# Side-chain replacements in an antibody Fv against a DUF1844 protein

A lone arginine, accompanied by an aspartate, lends charge to an otherwise largely hydrophobic, helical site on the target, a DUF1844 domain-containing protein from unclassified Planctomycetota. All structures and binding effects described here are computed, and none is measured.

Target sequence: MPQANFALFLSGLATEALIYLGEVENPLTKKKEKNLQRAKYSIDLLNIIEEKTKGNLSDQEKALLEQLLYDLRMRFVKASEK

Starting Fv: VH: QVQLVQSGAEVKKPGSSVKVSCKASGGSFSDSTFSWVRQAPGQGLEWMGWILVKIGFTNYAQKFQGRVIITADESSNTAYMELNSLKSEDTAVYYCAKVDESVLLAFVGYGDEDNEIWGQGTMVTVSS VL: DIVLTQTPLSLPVSLGDQASISCRSSQSLVDGYGISNLHWYLQKPGQSPKLLIYKISNRASGVPDRFSGSGSGTDFTLKISRVEAEDLGVYFCSQKLGFAGVTFGAGTKLELK

Modelled complex:
Amino acid sequence: MPQANFALFLSGLATEALIYLGEVENPLTKKKEKNLQRAKYSIDLLNIIEEKTKGNLSDQEKALLEQLLYDLRMRFVKASEK
Amino acid sequence: QVQLVQSGAEVKKPGSSVKVSCKASGGSFSDSTFSWVRQAPGQGLEWMGWILVKIGFTNYAQKFQGRVIITADESSNTAYMELNSLKSEDTAVYYCAKVDESVLLAFVGYGDEDNEIWGQGTMVTVSS
Amino acid sequence: DIVLTQTPLSLPVSLGDQASISCRSSQSLVDGYGISNLHWYLQKPGQSPKLLIYKISNRASGVPDRFSGSGSGTDFTLKISRVEAEDLGVYFCSQKLGFAGVTFGAGTKLELK
């Protein structure tokens, strides 16, 4: 296991969101399945982290978190379309 | 159709610096990652670090922390690796490798490695 | 810090032989979500490395089906069912853990007896 750090923490939440968006296989079922309720929850957790860390991130950490949220929001919208 | 062309061979003295360029043609430059890998003569591959081009996010191998700087210039579609305080053991071929991928997928490690391409390598010789 | 140990370091073969190369990691390569980034590269003499197998068992584009990758946890294997002259060179296993870093094994030289 690599040493725990903020970027690795973010990657876990981002991965969870991708799984529930149906973009990454669920490790338990080995299938790509959507669960938009859970995807939204993971994205909402990242939104909370952005707010709670305001003013306390390096420039690289801030840019990373902003880009992750942007990409996930766009994918959430796409996954929500009929 | 995507190609990576690296700058030419260099001979350097100990204590100096080198900056190797890696110019990409084709593909998306901003939606890509660049890695730098070196290979000492007769030896294996050693990863130095990489960059998420769109946001300039870098991560370096611990061995090179403080000596390596990886950058990207979107206006020229060129990635750079600068290695400072050169020693004779830094003599190696330096490779760049590029993957076209989004920041999100690259960061979580679910990117599309099948489109990975490598530059031709740049020999850097460090001798007195 | 992950160490990848390849065996053997040198593998002399005759054309047409089966070949098997092992890569052992010092830690499990599967993350908490089941994503594994164990890759295999071939470097032919005088050339840059080229991706051969990605994510344990997926052949890169243009790689013949005589190449197969397998494994889980800490133990991974590359197999070549019938070695051809174009397969000669040095094989590297590699592990990428998201953006955290990349590690290479020491390499296995596949060469004619």

Numbering runs sequentially along each chain. Binder residues carry the label VH or VL, and unlabelled residues belong to the target. The baseline is the best design so far.

## Round 1

With isoleucine in place of VH Phe57 and arginine in place of VH Leu104, predicted affinity falls sharply. In the baseline, the phenylalanine rests on Gln60 and Leu64, while the leucine nestles among Leu18, Leu68, Asp71, Leu72 and Arg75. The variant cannot be placed reliably, but a positive charge among leucines and beside Arg75 is a plausible liability.

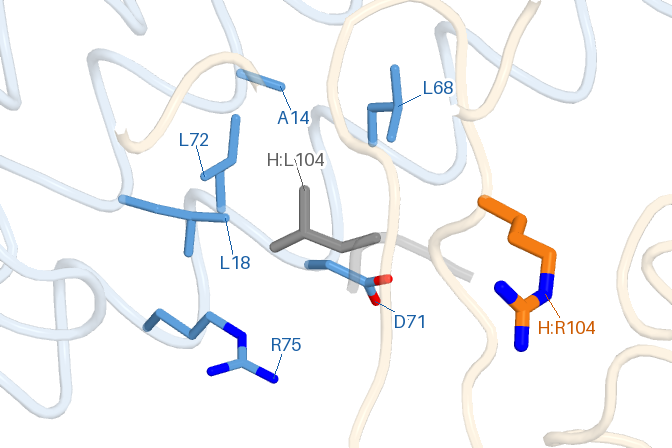
Arginine (orange) in place of VH Leu104 (gray), overlaid on the baseline pose, with target Leu18, Leu68, Asp71, Leu72 and Arg75 in blue. Here and below, any dashes link polar atoms that lie close in one sampled model; only those that persist from model to model count as bonds in the text.

## Round 2

Histidine in place of VH Phe107 is predicted to destabilize the complex. Phenylalanine contacts Ala7, Leu10, Ser11, Leu64 and Leu68. Histidine loses Leu10 and gains a hydrogen bond to the Ala7 backbone, which probably fails to repay the cost of burying a polar ring.

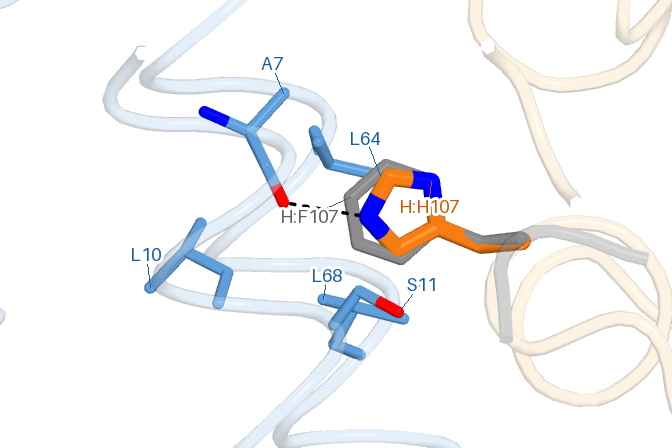
Histidine in place of VH Phe107, with Ala7, Leu10, Leu64 and Leu68.

## Round 3

Valine in place of VH Leu104 leaves predicted affinity essentially unchanged. It keeps the same neighbours and the backbone hydrogen bond to Asp71, suggesting that a smaller aliphatic group suffices. The baseline retains leucine.

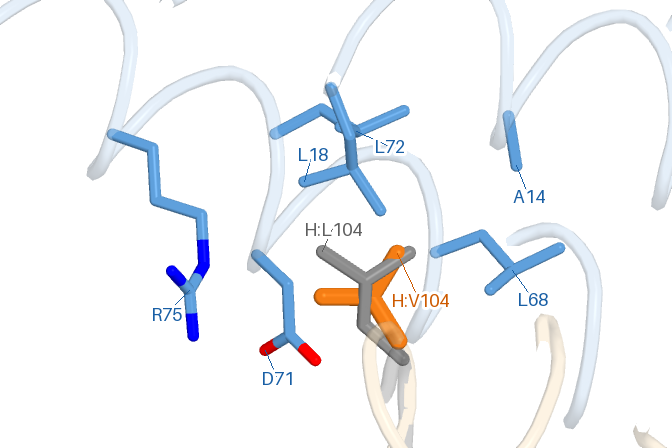
Valine in place of VH Leu104, with Leu18, Leu68, Asp71 and Leu72.

## Round 4

Aspartate in place of VH Val103, arginine in place of VH Leu104 and leucine in place of VH Phe107 are predicted to destabilize the complex severely. The original residues cover Gln67 and the leucine-rich surface, and no dependable pose emerges for their replacements. The arginine, shared with round 1, is suspect but is not tested alone.

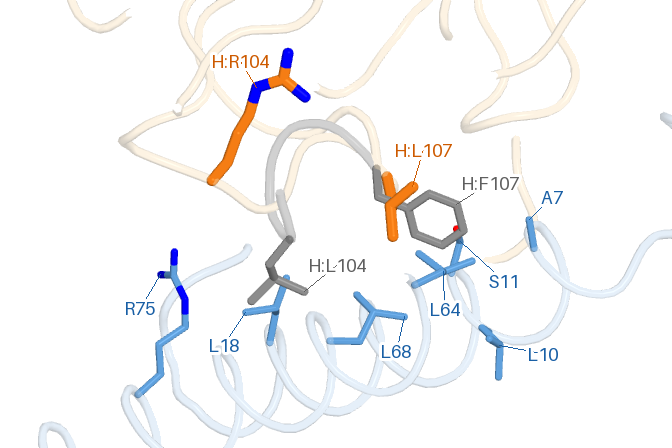
Leucine at VH 107 and arginine at VH 104, with Leu10, Leu18, Leu68 and Arg75.

## Round 5

Histidine in place of VH Ser102 makes little difference to predicted affinity. Serine only grazes Arg75, whereas histidine hydrogen-bonds to it and leans on Asp71. VH Leu104, however, loses its Leu68 contact and its backbone bond to Asp71, perhaps cancelling the gain. Serine stays.

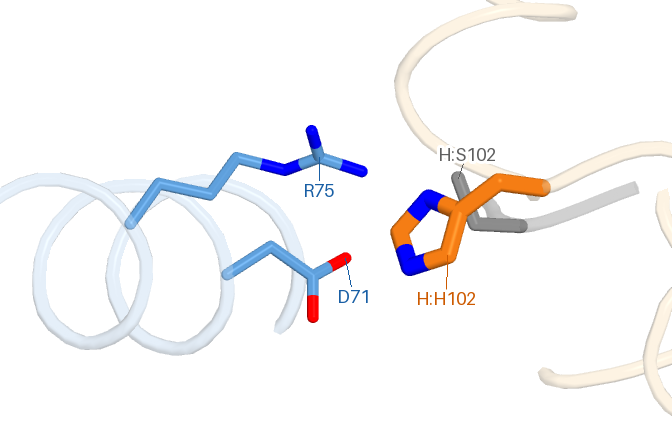
Histidine in place of VH Ser102, with Asp71 and Arg75.

## Round 6

With methionine in place of VL Tyr33, predicted affinity holds about level. The flexible side chain keeps Thr15 and trades Gly12 for Val24, apparently an even exchange. It is not carried forward.

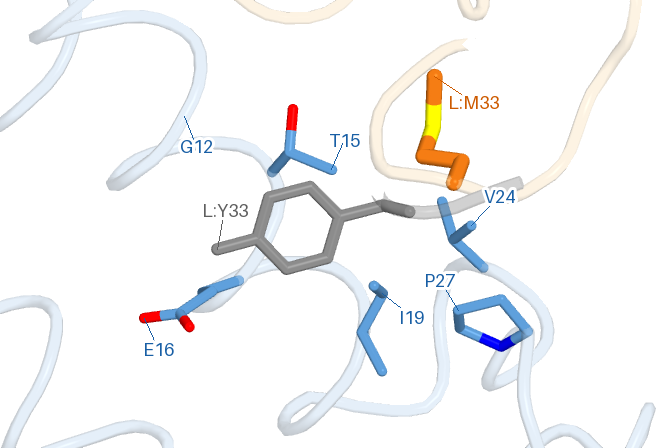
Methionine in place of VL Tyr33, with Gly12, Thr15 and Val24.

## Round 7

Threonine in place of VH Val108 is predicted to stabilize the complex and enters the baseline. It preserves valine's contacts with Ala14 and Leu18 and adds Thr15. Nearby, VH Tyr110 gains Leu18 and a hydrogen bond to the Glu25 backbone. A similar shape bearing a hydroxyl may better suit this partly polar patch.

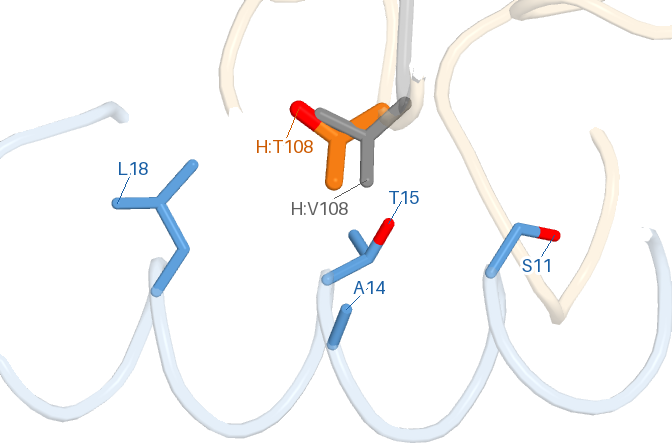
Threonine in place of VH Val108, with Ala14, Thr15 and Leu18.

## Round 8

With tyrosine in place of VL Asp31 and phenylalanine in place of VL Tyr33, predicted affinity rises, and both are kept. The new tyrosine reaches Met1, where aspartate has no lasting partner. Phenylalanine only brushes Gly12 and Thr15, giving up its predecessor's backbone hydrogen bonds to Ser11 and Gly12. Added nonpolar contact may outweigh that loss, though neither replacement can be credited separately.

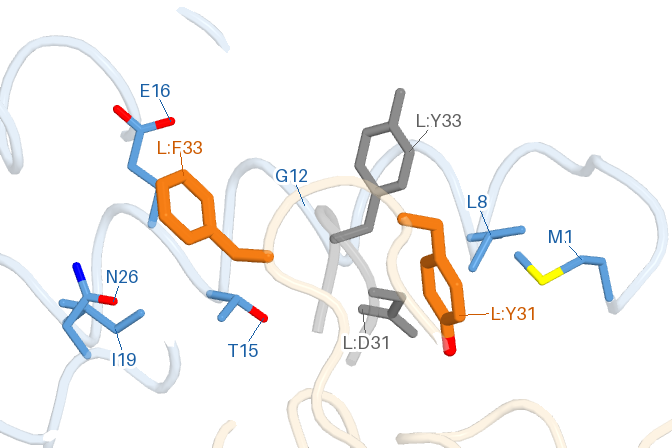
Tyrosine at VL 31 and phenylalanine at VL 33, with Met1, Gly12 and Thr15.

## Round 9

Tyrosine in place of both VH Phe107 and VL Ile35, with isoleucine in place of VL Phe99, is predicted to destabilize the complex greatly. VH Tyr107 keeps its neighbours and bonds to the Ala7 backbone, and VL Tyr35 still meets Pro27. VL Ile99 retains Ala7 but loses Leu8 and Ser11. The lost packing and a hydroxyl among leucines could both contribute.

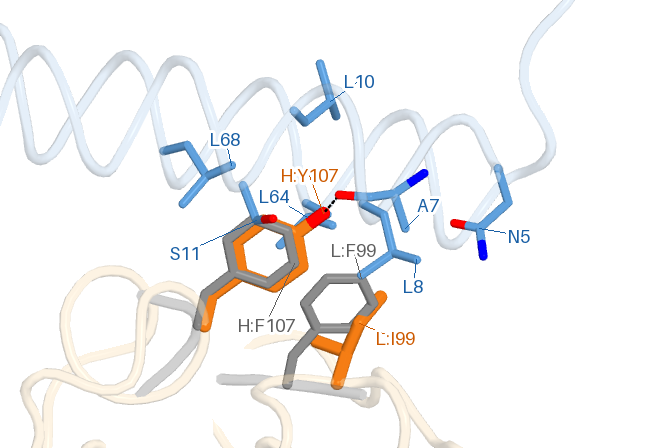
Tyrosine at VH 107 and isoleucine at VL 99, with Ala7, Leu8, Ser11 and Leu64.

## Round 10

Given leucine in place of VH Ile55 and glutamine in place of VH Leu105, predicted affinity decreases steeply. VH Leu55 keeps Ala63 and Leu64 but loses Gln67, and the glutamine abandons Leu18. VH Phe107 also loses Leu10 and Ser11, suggesting a wider loosening of the hydrophobic interface.

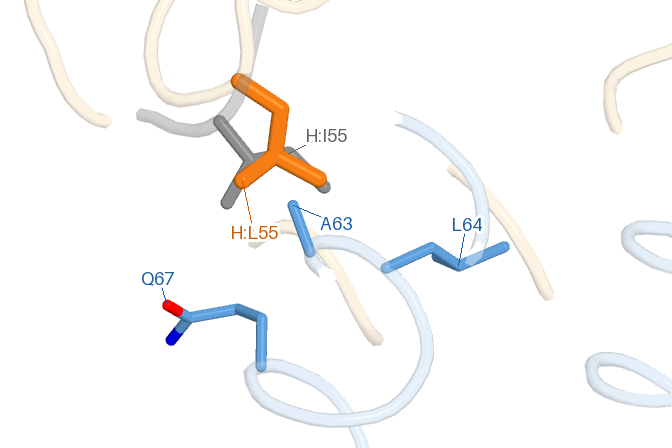
Leucine in place of VH Ile55, with Ala63, Leu64 and Gln67.

## Round 11

This round puts isoleucine in place of VH Phe57, histidine in place of VH Tyr110 and isoleucine in place of VL Ala100, and predicted affinity falls. Histidine touches Thr15 and Val24 but lacks tyrosine's contacts with Leu18 and Ile19 and its bond to the Glu25 backbone. VH Ile57 loses Ala7. A new contact between VL Ile100 and Leu8 seems insufficient compensation.

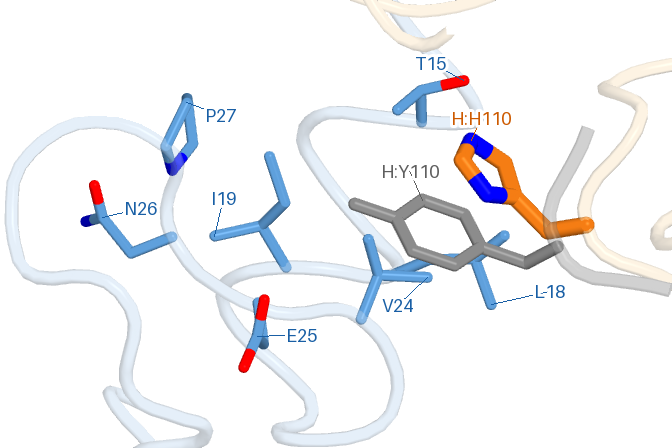
Histidine in place of VH Tyr110, with Leu18, Ile19, Val24 and Glu25.

## Round 12

Lysine in place of VH Ile55 and serine in place of VH Thr58 are predicted to destabilize the complex strongly. Lysine gains a hydrogen bond to Gln67 but leaves Leu64, and serine lacks threonine's bond to Gln60. VL Phe99 also parts from Ala7 and Leu8. Reduced hydrophobic cover is a likely cost.

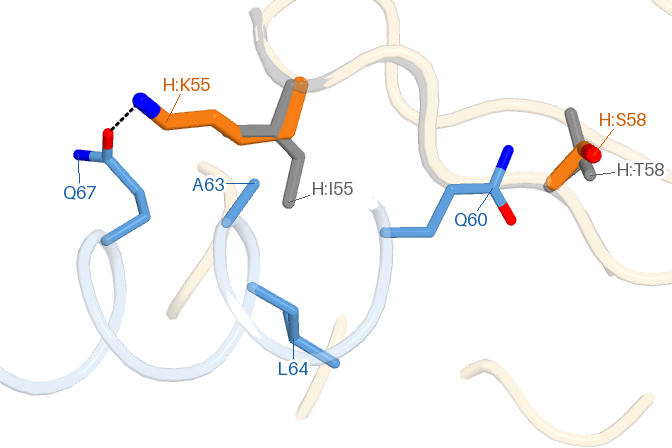
Lysine at VH 55 and serine at VH 58, with Gln60, Leu64 and Gln67.

## Round 13

With serine in place of VH Gly56, valine in place of VH Thr108 and tyrosine in place of VL Phe99, predicted affinity decreases. Serine loses glycine's backbone bond to Gln60, and tyrosine exchanges Ser11 contact for a bond to Asn5. Valine gives up Thr15, while VH Tyr110 loses Leu18 and Ile19. Reversing round 7 probably explains part of the decline.

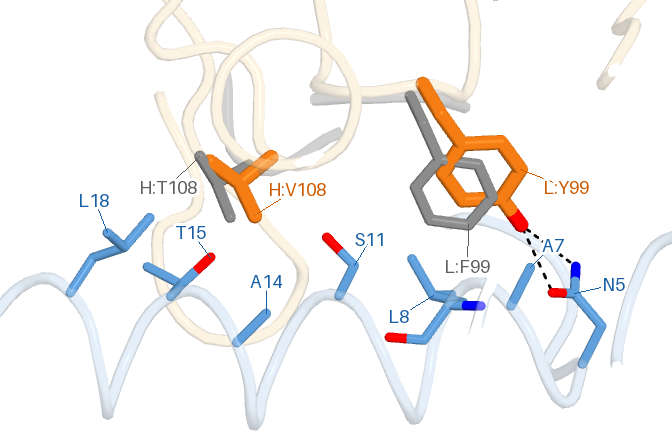
Tyrosine at VL 99 and valine at VH 108, with Asn5, Ser11, Thr15 and Leu18.

## Round 14

Leucine in place of VH Phe107 has no clear effect on predicted affinity and is not adopted here. Of the ring's partners, only Ser11 and Leu68 remain, so the contacts do not explain the tolerance. Comparison with histidine suggests that nonpolar character matters more than aromaticity.

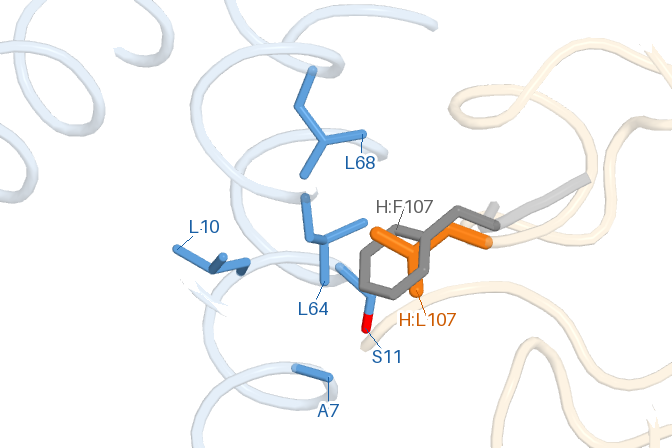
Leucine in place of VH Phe107, with Ala7, Leu10, Ser11 and Leu68.

## Round 15

Isoleucine in place of VH Val103, tyrosine in place of VL Leu29 and arginine in place of VL Tyr31 are predicted to destabilize the complex. Isoleucine meets Gln67 as valine does, and VL Tyr29 merely skims Pro27. Arginine forfeits the Met1 contact and hardly reaches Leu28, possibly undoing some of the gain from round 8.

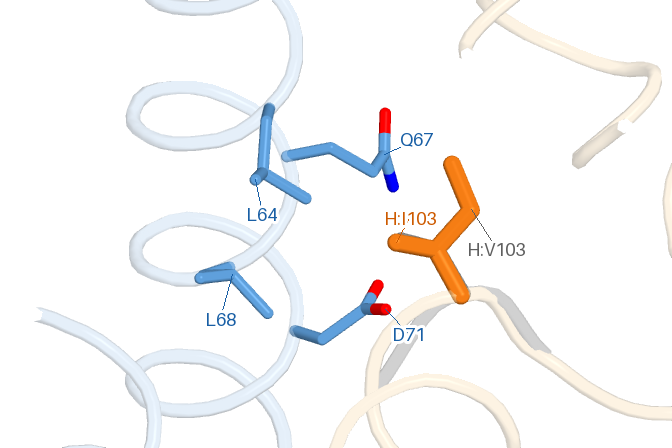
Isoleucine in place of VH Val103, with Leu64, Gln67 and Leu68.

## Round 16

With glutamate in place of VH Thr108 and aspartate in place of VL Ile35, predicted affinity falls substantially. Glutamate hydrogen-bonds to Ser11 and Thr15 but brings a charge against Ala14 and Leu18, while aspartate loses isoleucine's contact with Pro27. Stripping water from a carboxylate may cost more than the new bonds return.

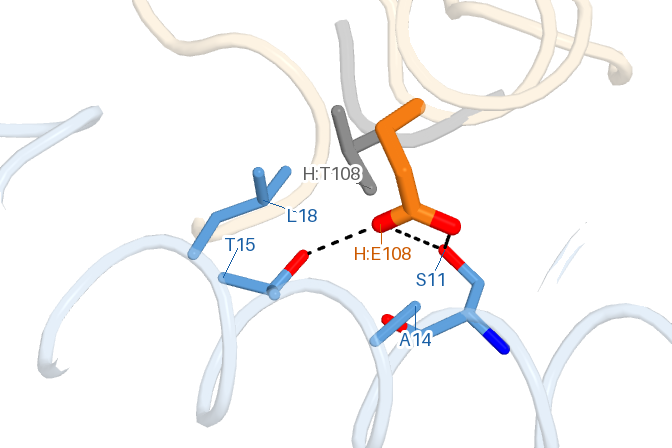
Glutamate in place of VH Thr108, with Ser11, Ala14, Thr15 and Leu18.

## Round 17

With valine in place of both VH Ile55 and VH Phe57, and leucine in place of VH Phe107, predicted affinity increases, and all three are kept. Both valines still cover Leu64, although VH Val55 loses Gln67 and VH Val57 loses Ala7. The leucine retains Ala7, Ser11 and Leu68, and VL Phe33 gains Pro2. Hydrogen bonds to Gln60 and Asp71 disappear, so the contacts offer no clear explanation for the gain.

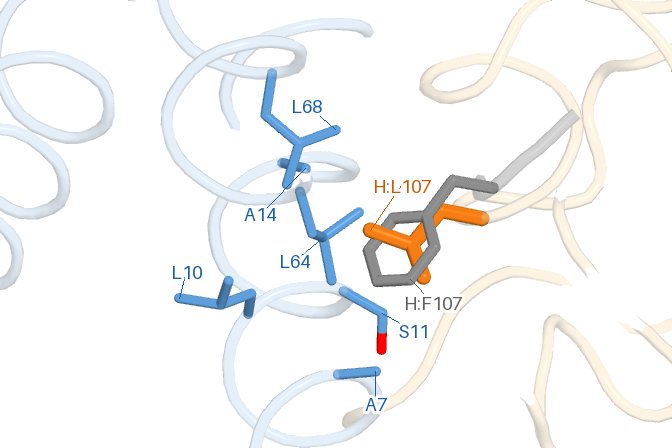
Leucine in place of VH Phe107, with Ala7, Ser11, Leu64 and Leu68.

## The resulting design

The round 17 design is the best overall, with predicted affinity far above that of the start. It carries VH Val55, VH Val57, VH Leu107, VH Thr108, VL Tyr31 and VL Phe33.

Final Fv: VH: QVQLVQSGAEVKKPGSSVKVSCKASGGSFSDSTFSWVRQAPGQGLEWMGWILVKVGVTNYAQKFQGRVIITADESSNTAYMELNSLKSEDTAVYYCAKVDESVLLALTGYGDEDNEIWGQGTMVTVSS VL: DIVLTQTPLSLPVSLGDQASISCRSSQSLVYGFGISNLHWYLQKPGQSPKLLIYKISNRASGVPDRFSGSGSGTDFTLKISRVEAEDLGVYFCSQKLGFAGVTFGAGTKLELK

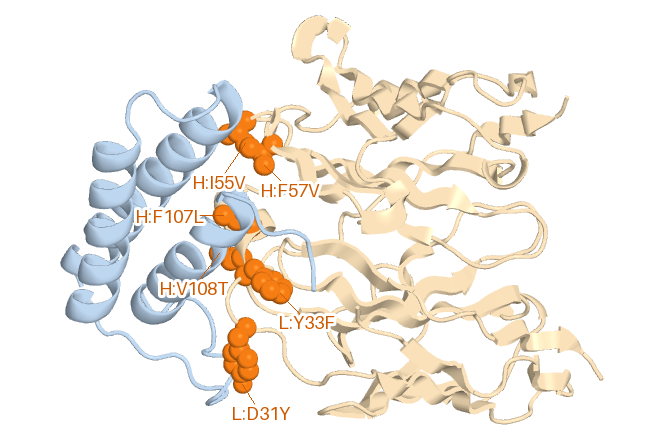
The final complex, with the target pale blue, the binder pale orange and side chains that differ from the start as orange spheres.

The predictions favor a nonpolar CDR-H3 core: leucine or valine at VH 104 among Leu18, Leu68 and Leu72, and leucine or phenylalanine at VH 107. Beside it, they prefer threonine at VH 108 against Thr15, with tyrosine at VH 110 spanning Leu18, Ile19, Val24 and the Glu25 backbone.

Evidence for the periphery comes mostly from combined replacements. There the predictions favor compact aliphatic residues at VH 55 and VH 57 over Leu64, aromatics at VL 31, VL 33 and VL 99 toward Leu28 and the target's N-terminal segment, and isoleucine at VL 35 on Pro27.

They disfavor designs with polar rings at VH 107 or charges at VH 55, VH 104, VH 108 or VL 35. In these models, an extra hydrogen bond seldom makes up for disturbed hydrophobic packing.